# Mutating a minibinder against a GyrI-like protein

The target was a GyrI-like domain-containing protein from Bacteroidota.

Target sequence: MDIIEFKEDIPAFYVEAEGFPSGVKEAHDKLHSLLSGDEDRPYYGISHNTEDRGIVYRAAAREMFPGEAQSLGCKGFLVAKGSYLAETLHHWRKEEGIIALTFQKLLHHPSIDPNGYCLEIYHPTGYVQCMVKLDDELLKIKSRI

Starting minibinder: NKELEEMQKEFNKLMREFLEKAEKNGNKASFEELEEFQKEYRKFYKKYSKSSDKEVKKVLGEFMLEFFAVAIAYAKLPY

Folding the sequences together gives this model.
């Protein structure tokens, strides 16, 4: 479990799930279909809690060139620069529910951004990073101890 | 603080009801069970988000994060 910093925003585009968790698989399937099963780019799972719609999930992919999102009829999203609490999982496909259990652990950190999100990064090389956005101001305050 | 105690009892009840069902099912939840869990949480949140008590609102924020962590933990992740 490590703190990782993104130095730049990461452009992505997404298919929003019609419900959580019931729409998650369909959102990923649609995204992969739009990209003709492209396995050479990072894919993302992005989830956050809302006051009025509950948990919102987005199946996303890294935008590899300007205008790609628009050409596919998808909405764009920037994976925010800043600090994330991260856990890297190898062989995650062999262990049912390990991603979910990892997020449960990560979400207990004292510097979690309450308005942030959970980020899953599915790398083309086959590992996943489970990441939770930290509040950079809270992180600065607590690091001075 | 009576409102805080009532909120705690209500939150513990909705969490227990979900987690006990999940435990009986081998630590799994169906999509229907997760959707009902979210529905019960939203009713709970709406009730207490109207409070003017600062301590109630602070603790409600902590419950929001706990709910999110549990809901994510039981969601079937992608593919």
């Amino acid at each position: 479990m490590d703190i990782i910093e993104f130095k730049e925003d990461i452009p992505a585009f997404y298919v929003e799930a019609e419900g959580f968790p019931s729409g998650v698989k369909e959102a990923h399937d649609k995204l992969h279909s739009l990209l003709s099963g492209d396995e050479d780019r990072p894919y993302y799972g992005i989830s956050h809690n809302t006051e009025d719609r509950g948990i919102v999930y987005r199946a996303a992919a890294r935008e590899m060139f300007p205008g790609e999102a628009q050409s596919l009829g998808c909405k764009g999203f920037l994976v925010a620069k800043g600090s994330y609490l991260a856990e890297t999982l190898h062989h995650w496909r062999k262990e049912e529910g390990i991603i979910a259990l990892t997020f449960q652990k990560l979400l207990h950190h004292p510097s979690i951004d309450p308005n942030g999100y959970c980020l899953e990064i599915y790398h083309p090389t086959g590992y996943v990073q489970c990441m939770v956005k930290l509040d950079d101001e809270l992180l600065k305050i607590k690091s001075r101890i | 603080n009576k409102e805080l105690e009532e909120m705690q009892k209500e939150f513990n009840k909705l969490m227990r009801e979900f987690l006990e069902k999940a435990e009986k099912n081998g630590n799994k939840a169906s999509f229907e069970e997760l959707e009902e869990f979210q529905k019960e949480y939203r009713k709970f949140y709406k009730k207490y988000s109207k409070s003017s008590d600062k301590e109630v609102k602070k603790v409600l924020g902590e419950f929001m994060l706990e709910f999110f962590a549990v809901a994510i933990a039981y969601a079937k992740l992608p593919y």

All structures and binding outcomes here are computer predictions, and none was measured in an experiment.

## 1. Phe68 to Trp, Ile72 to Met and Leu77 to Ile

The first mutant changed Phe68 to Trp and Ile72 to Met in the binder's third helix, and Leu77 to Ile in its C-terminal loop. Predicted binding was improved over the starting design, and this mutant became the baseline.

Phe68 had rested against the target's Ser47, His48, Asn49, Ile55 and Cys118. The larger Trp gave up Ser47 and His48 but reached Leu107 and Tyr117. Met72 kept the old contacts with the target's Phe20 and Phe103 and added Leu107 and Cys118. Ile77 lay against the target's Tyr57 and Glu120, whereas Leu had only grazed Ile99 and Glu120. Fuller packing on this largely hydrophobic surface probably helped, although no single mutation could be credited.

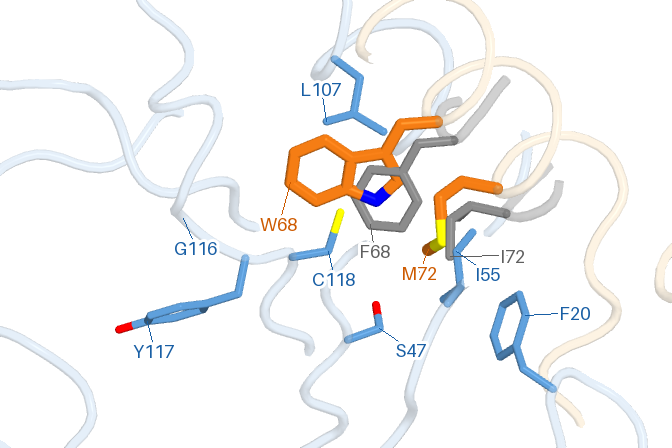
Phe68 to Trp and Ile72 to Met, with old side chains in gray, new ones in orange, and target residues including Phe20, Ile55, Leu107 and Cys118 in blue. Dashes in these pictures mark polar contacts in a single prediction; the description keeps to bonds found in a majority of the models.

## 2. Met64 to Asn, Met72 to Leu and Tyr79 to Val

This mutant combined Met64 to Asn and Met72 to Leu, both in helix 3, with Tyr79 to Val at the C-terminus. It was predicted to bind worse than the baseline and was set aside.

Asn64 formed a hydrogen bond to the target's Asn49 but no longer covered Pro114. The shorter Leu72 lost the target's Leu107, and Val79, lacking a hydroxyl, lost the hydrogen bond to the target's His32. Any of these losses could have contributed.

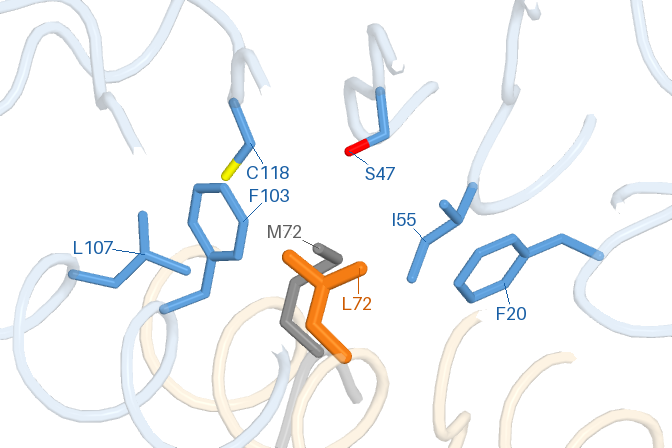
Met72 to Leu beside the target's Phe20, Phe103, Leu107 and Cys118.

## 3. Ala75 to Ser

Ala75, in the loop just beyond helix 3, was changed to Ser. The mutant scored above the baseline and replaced it.

Both side chains touched the target's Phe20. Nearby, the binder's Ile77 gained Phe20 and Pro78 gained the target's Trp92, while Met72 lost Phe20 and a few other contacts lapsed. Serine may have settled the loop differently while remaining small, but its own contacts did not explain the gain.

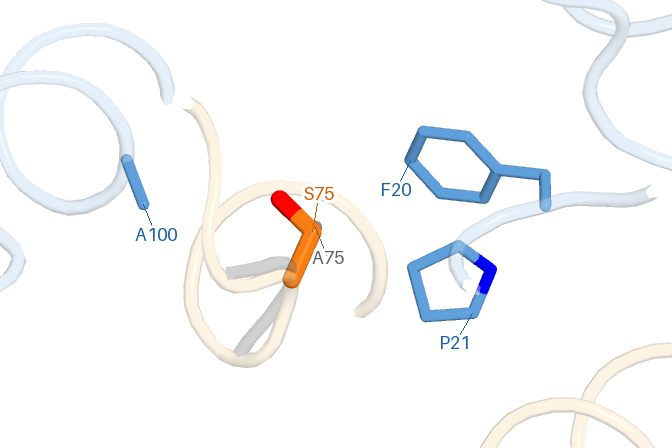
Ala75 to Ser near the target's Phe20, Pro21 and Ala100.

## 4. Leu34 to Trp

In helix 2, Leu34 was changed to Trp. Predicted binding was sharply reduced, and Leu was kept.

Leu34 had lain against Pro21 in a target loop. With Trp, the binder could not be placed reliably on the target, so there were no new contacts to interpret. The indole ring may have been too bulky for this spot.

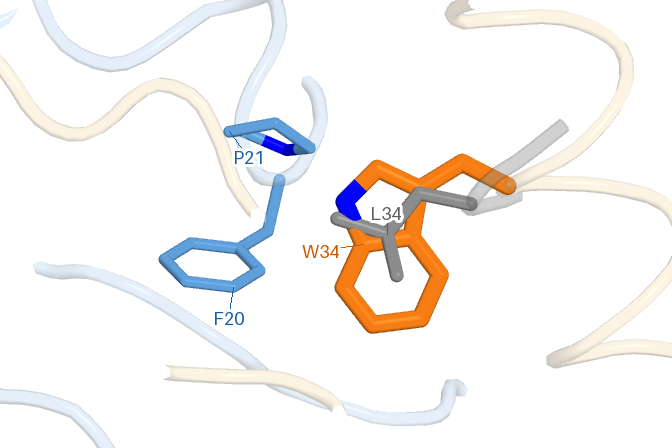
Leu34 to Trp beside the target's Phe20 and Pro21.

## 5. Leu34 to Tyr

The same Leu34 was changed to Tyr. This mutant scored far below the baseline and was discarded.

Tyr still touched the target's Pro21, but two neighbors on helix 2 lost hydrogen bonds: Glu35 to the target's Ser22, and Gln38 to the backbone of Phe20. Together with the Trp result, this suggested that a large ring here kept the helix from sitting properly against the target loop.

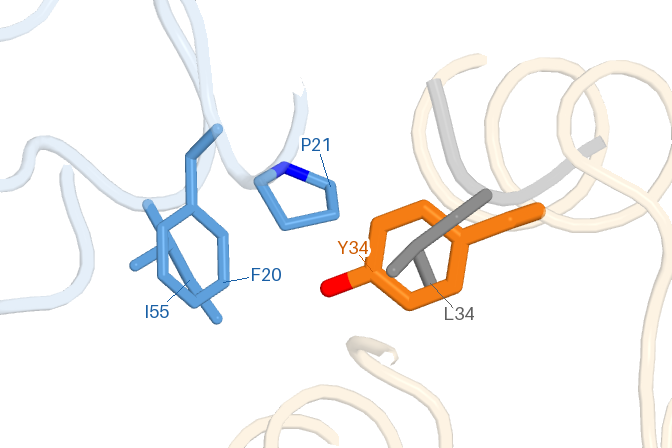
Leu34 to Tyr near the target's Phe20, Pro21 and Ile55.

## 6. Tyr41 to Val, Ala71 to Val and Ile77 to Lys

Three mutations came together: Tyr41 to Val in helix 2, Ala71 to Val in helix 3 and Ile77 to Lys in the C-terminal loop. The mutant was predicted to bind much worse, and none was kept.

Tyr41 had only brushed the target's Asn49, and Val41 made no lasting contact. Val71 pressed on the target's Phe20 and Ile55, which Ala had scarcely reached. Lys77 abandoned the packing that Ile had made with the target's Phe20 and Tyr57. A charged side chain may have suited that aromatic surface poorly, but crowding at position 71 or the loss of Tyr41 could also have mattered.

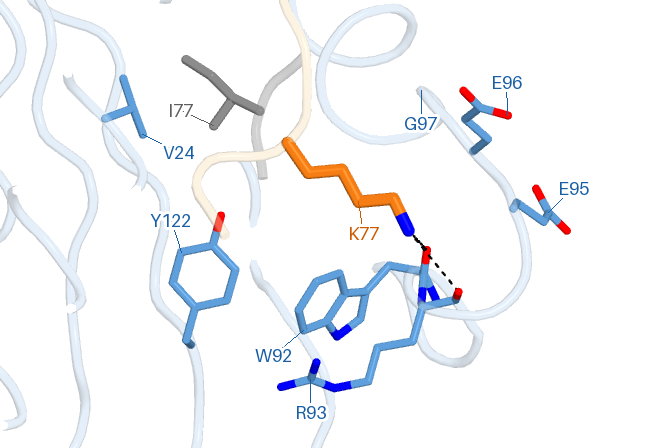
Ile77 to Lys, shown with target residues including Val24, Trp92, Glu96 and Tyr122.

## 7. Glu35 to Gln

Glu35 in helix 2 was changed to Gln. Predicted binding was reduced, so Glu stayed.

Glu35 had made a hydrogen bond to the target's Ser22, whereas Gln only skimmed Ser22 and Phe20. The two side chains are nearly the same size, but a charged carboxylate accepts hydrogen bonds more strongly than an amide, which probably accounted for the difference.

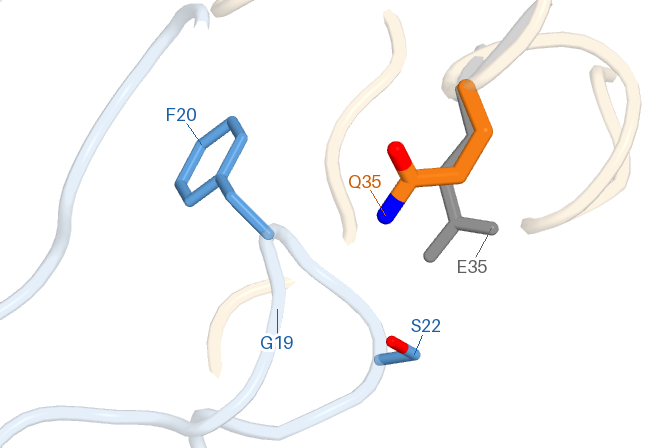
Glu35 to Gln beside the target's Gly19, Phe20 and Ser22.

## 8. Ile77 to Val

Ile77 in the C-terminal loop was changed to Val. The mutant scored below the baseline and was not carried forward.

Val kept the target's Phe20 and picked up Val24, but lost Tyr57. Further along the binder, Pro78 left the target's Trp92, and Tyr79 left Val24 and Lys25. The extra carbon of Ile seemed to help it reach Tyr57 and hold the loop in place.

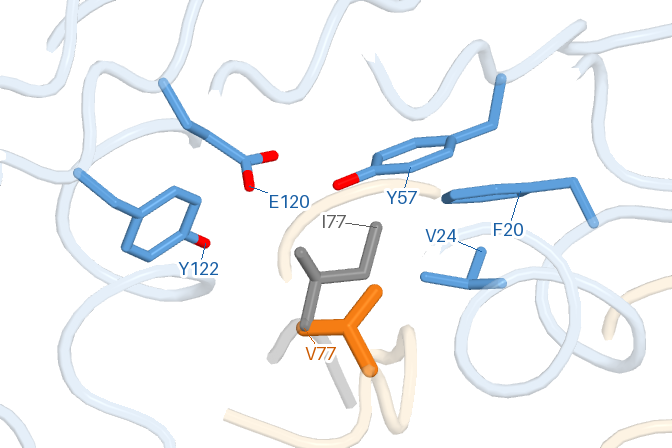
Ile77 to Val among the target's Phe20, Val24, Tyr57, Glu120 and Tyr122.

## 9. Lys76 to Gly

In the same loop, Lys76 was changed to Gly. The mutant was predicted to bind better and became the baseline.

Lys76 had made no consistent contact, and Gly barely approached the target's Ala100. Elsewhere, the binder's Glu35 gained packing on the target's Pro21 and a hydrogen bond to the Ser22 backbone, while Leu65 lost the target's Ile112 and Pro78 lost Tyr122. Glycine permits backbone angles that are difficult for other residues, so the benefit may have come indirectly, from a more relaxed loop.

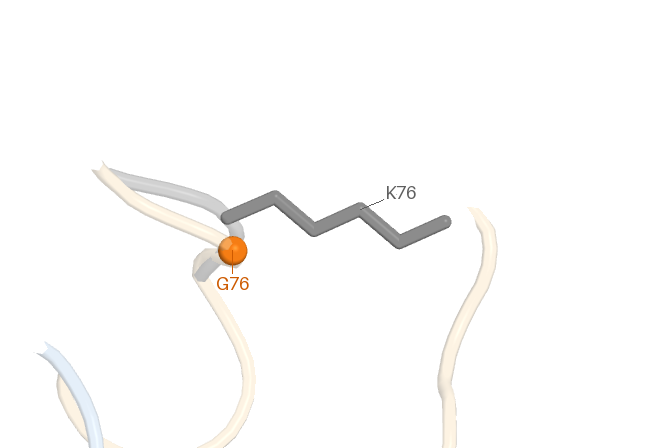
Lys76 to Gly, with no target residue near enough to be drawn.

## 10. Ser75 to Val

The adjacent Ser75 was changed to Val. Predicted binding was greatly reduced, and Ser was retained.

Val touched the target's Phe20 just as Ser had. The binder's Tyr79 gained contacts with the target's His28, His32 and Tyr122, but Pro78 lost Trp92, and Glu35 lost its hold on Pro21 and the Ser22 backbone. Since Ala and Ser had both been accommodated, the branched Val was probably too large and shifted the binder.

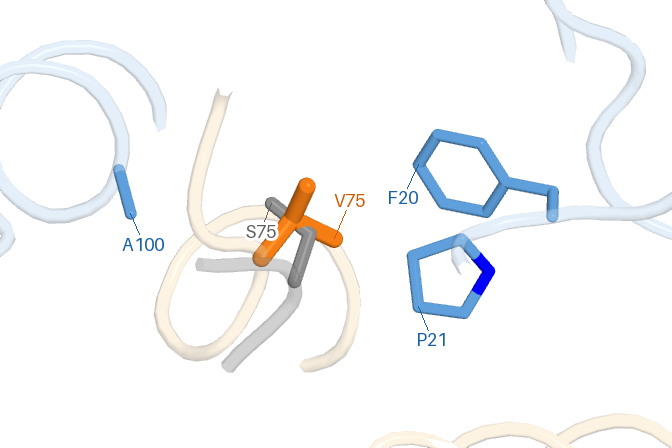
Ser75 to Val near the target's Phe20, Pro21 and Ala100.

## 11. Gln38 to Phe, Tyr45 to Arg and Ala69 to Lys

This mutant carried Gln38 to Phe and Tyr45 to Arg in helix 2, along with Ala69 to Lys in helix 3. It scored far below the baseline and was dropped.

Gln38 had made hydrogen bonds to the target backbone at Phe20 and Ile55, which a Phe side chain cannot do. Tyr45 had both packed and hydrogen-bonded with the target's Glu51, and Ala69 had sat against the target's Gln104 and Leu107. No dependable complex was predicted for the mutant, and the effect could not be assigned to one mutation.

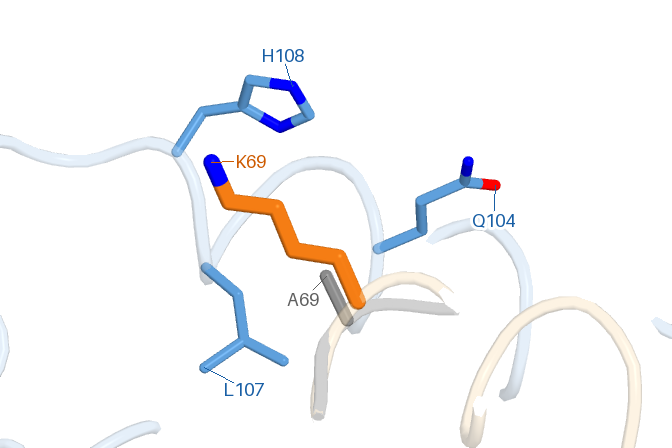
Ala69 to Lys facing the target's Gln104, Leu107 and His108.

## 12. Ala69 to Leu

Ala69 in helix 3 was changed to Leu on its own. The mutant was predicted to bind far worse, so Ala remained.

Again the binder found no reliable placement. The Ala methyl group had faced Gln104 and Leu107 on a target helix, apparently with little room to spare. That even a hydrophobic replacement fared so badly pointed to size, which may also have counted against Lys.

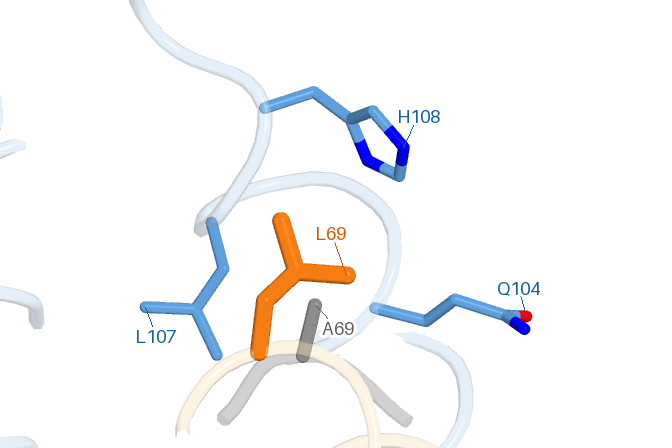
Ala69 to Leu facing the target's Gln104, Leu107 and His108.

## 13. Ala73 to Val

One turn further along helix 3, Ala73 was changed to Val. Predicted binding was strongly reduced, and the baseline stood.

Val kept the contact with the target's Gln104, but the binder's Glu35 lost its packing on Phe20 and Pro21 and its hydrogen bond to the Ser22 backbone. The added bulk may have levered the binder away from that target loop.

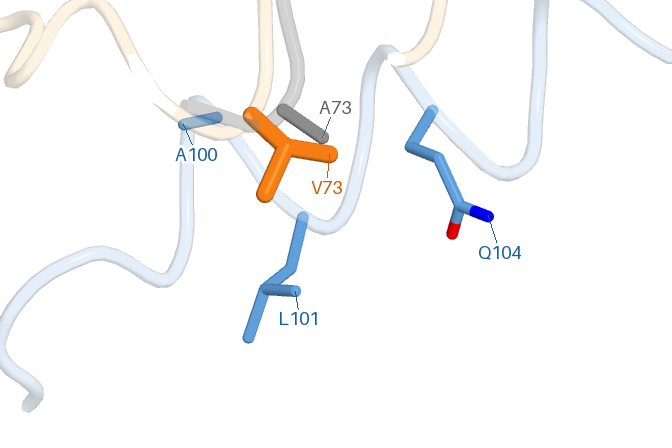
Ala73 to Val beside the target's Ala100, Leu101 and Gln104.

## 14. Ala73 to Gly

Ala73 was then changed to Gly. This mutant scored above the baseline and took its place.

Gly only grazed the target's Ala100, Leu101 and Gln104, but its neighbors gained. The binder's Trp68 reached the target's Gly116, Met72 regained Phe20, and Ile77 formed a backbone-to-backbone hydrogen bond with Ile99, although Tyr79 lost Pro21 and Lys25. Glycine usually destabilizes a helix, but near this helix end a closer approach may have outweighed the cost. The ranking of Gly over Ala over Val supported that reading.

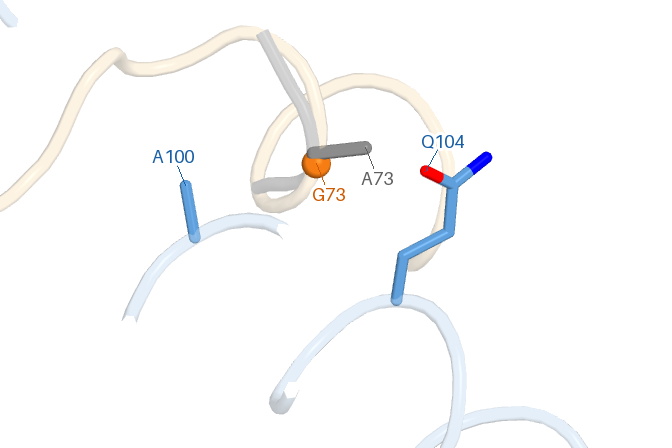
Ala73 to Gly beside the target's Ala100 and Gln104.

## 15. Phe67 to Tyr

Phe67 in helix 3 was changed to Tyr. Predicted binding was essentially unchanged, and the baseline kept Phe.

Phe had lain against the target's Asn49, while Tyr made only glancing contact with Asn49 and Ile55. The binder's Glu66 also lost a hydrogen bond to the target's His108. The added hydroxyl found no target partner, and these losses appeared to matter little.

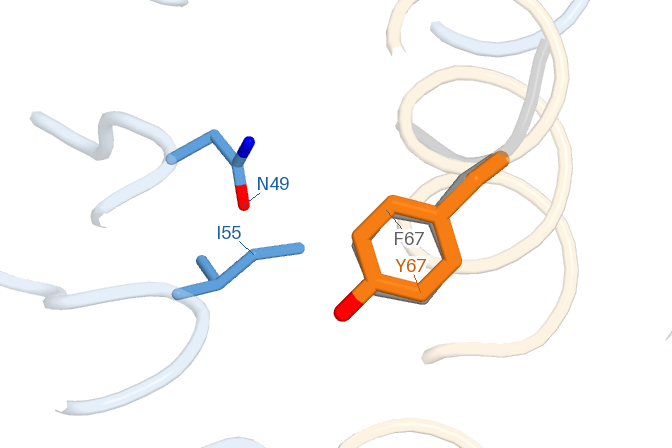
Phe67 to Tyr near the target's Asn49 and Ile55.

## 16. Ile77 to Tyr

In the C-terminal loop, Ile77 was changed to Tyr. The mutant was predicted to bind worse and was not adopted.

Tyr kept the target's Tyr57 and Ile99, added Phe20 and made a hydrogen bond to Glu120. However, the backbone hydrogen bonds that Ile77 had made with the target's Ile99 and Ala100 disappeared, and the binder's Pro78 left Gly97. The larger ring seemed to gain its side-chain contacts by pulling the backbone out of position.

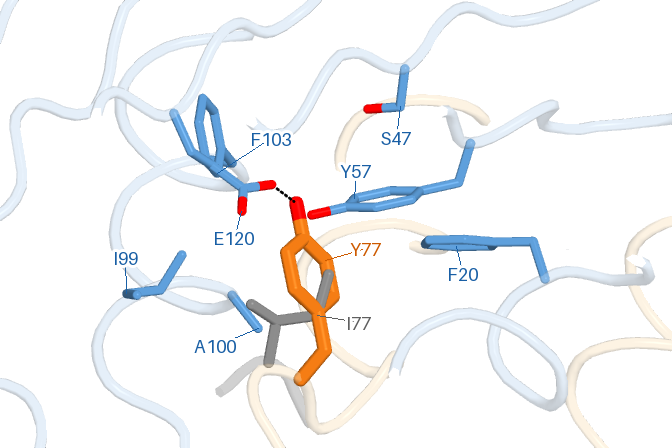
Ile77 to Tyr among target residues including Phe20, Tyr57, Ile99, Ala100 and Glu120.

## 17. Lys28 to Glu, Leu34 to Arg and Ile77 to His

This mutant combined Lys28 to Glu in the loop before helix 2, Leu34 to Arg within that helix, and Ile77 to His in the C-terminal loop. It scored far below the baseline, which stayed as it was.

Reversing the charge at position 28 removed a salt bridge with the target's Glu96, while Arg34 still touched Pro21. His77 made a hydrogen bond to the target's Tyr122 but lost Tyr57 and the backbone bonds to Ile99 and Ala100. The binder's Pro78 also left the target's Trp92, Gly97 and Ile99. The share of each mutation could not be separated.

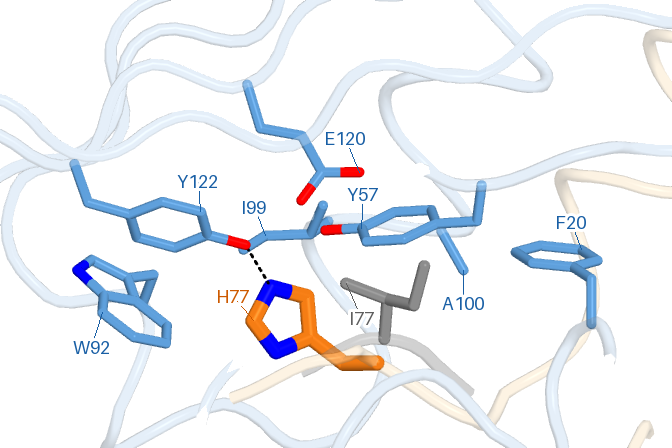
Ile77 to His among target residues including Tyr57, Trp92, Ile99 and Tyr122.

## 18. Trp68 to Glu

Trp68 in helix 3 was changed to Glu. Predicted binding was greatly reduced, and Trp was kept.

Trp had spanned the target's Asn49, Leu107, Pro114, Gly116, Tyr117 and Cys118, of which Glu retained only Leu107. The binder's Glu35 also loosened its grip on the target loop from Phe20 to Ser22. A smaller, charged side chain probably could neither fill this uncharged site nor pay the cost of shedding water there.

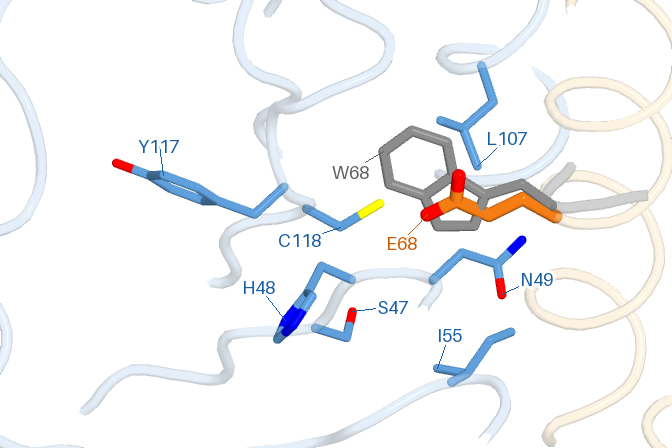
Trp68 to Glu among target residues including Asn49, Leu107, Tyr117 and Cys118.

## The best design and what the target wants

The best design was mutant 14, which carried Phe68 to Trp, Ile72 to Met, Ala73 to Gly, Ala75 to Ser, Lys76 to Gly and Leu77 to Ile. It was predicted to bind far better than the starting design, with a confidently modelled interface.

Final minibinder: NKELEEMQKEFNKLMREFLEKAEKNGNKASFEELEEFQKEYRKFYKKYSKSSDKEVKKVLGEFMLEFWAVAMGYSGIPY

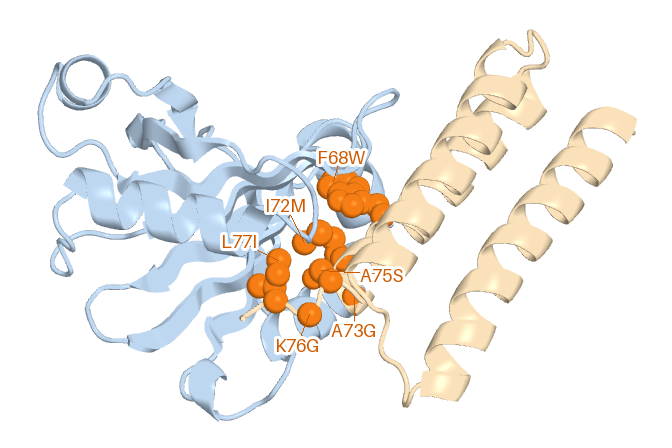
The whole final complex, with the target in pale blue, the binder in pale orange and the side chains that differ from the start as orange spheres.

The predictions favored a hydrophobic center on binder helix 3: a large aromatic residue at 68 against the target's Leu107, Tyr117 and Cys118, with Met72 reaching Phe20 and Phe103, although Met was never tested alone. Around it they favored small residues, with Ala at 69 and Gly at 73 facing the target helix, and Ser at 75 and Gly at 76 in the loop. At 77, Ile outscored both the smaller Val and the larger Tyr, and in the final model it packed on the target's Tyr57 while its backbone paired with Ile99 and Ala100.

On helix 2, the predictions favored Leu34 against the target's Pro21 and the Glu35 carboxylate at Ser22. The backbone hydrogen bonds made by Gln38 and the salt bridge from Lys28 to the target's Glu96 also looked worth keeping, although those positions were changed only in combination. The changes to avoid, by these predictions, were large rings at 34, added bulk at 69, 73 or 75, and a negative charge in place of the ring at 68.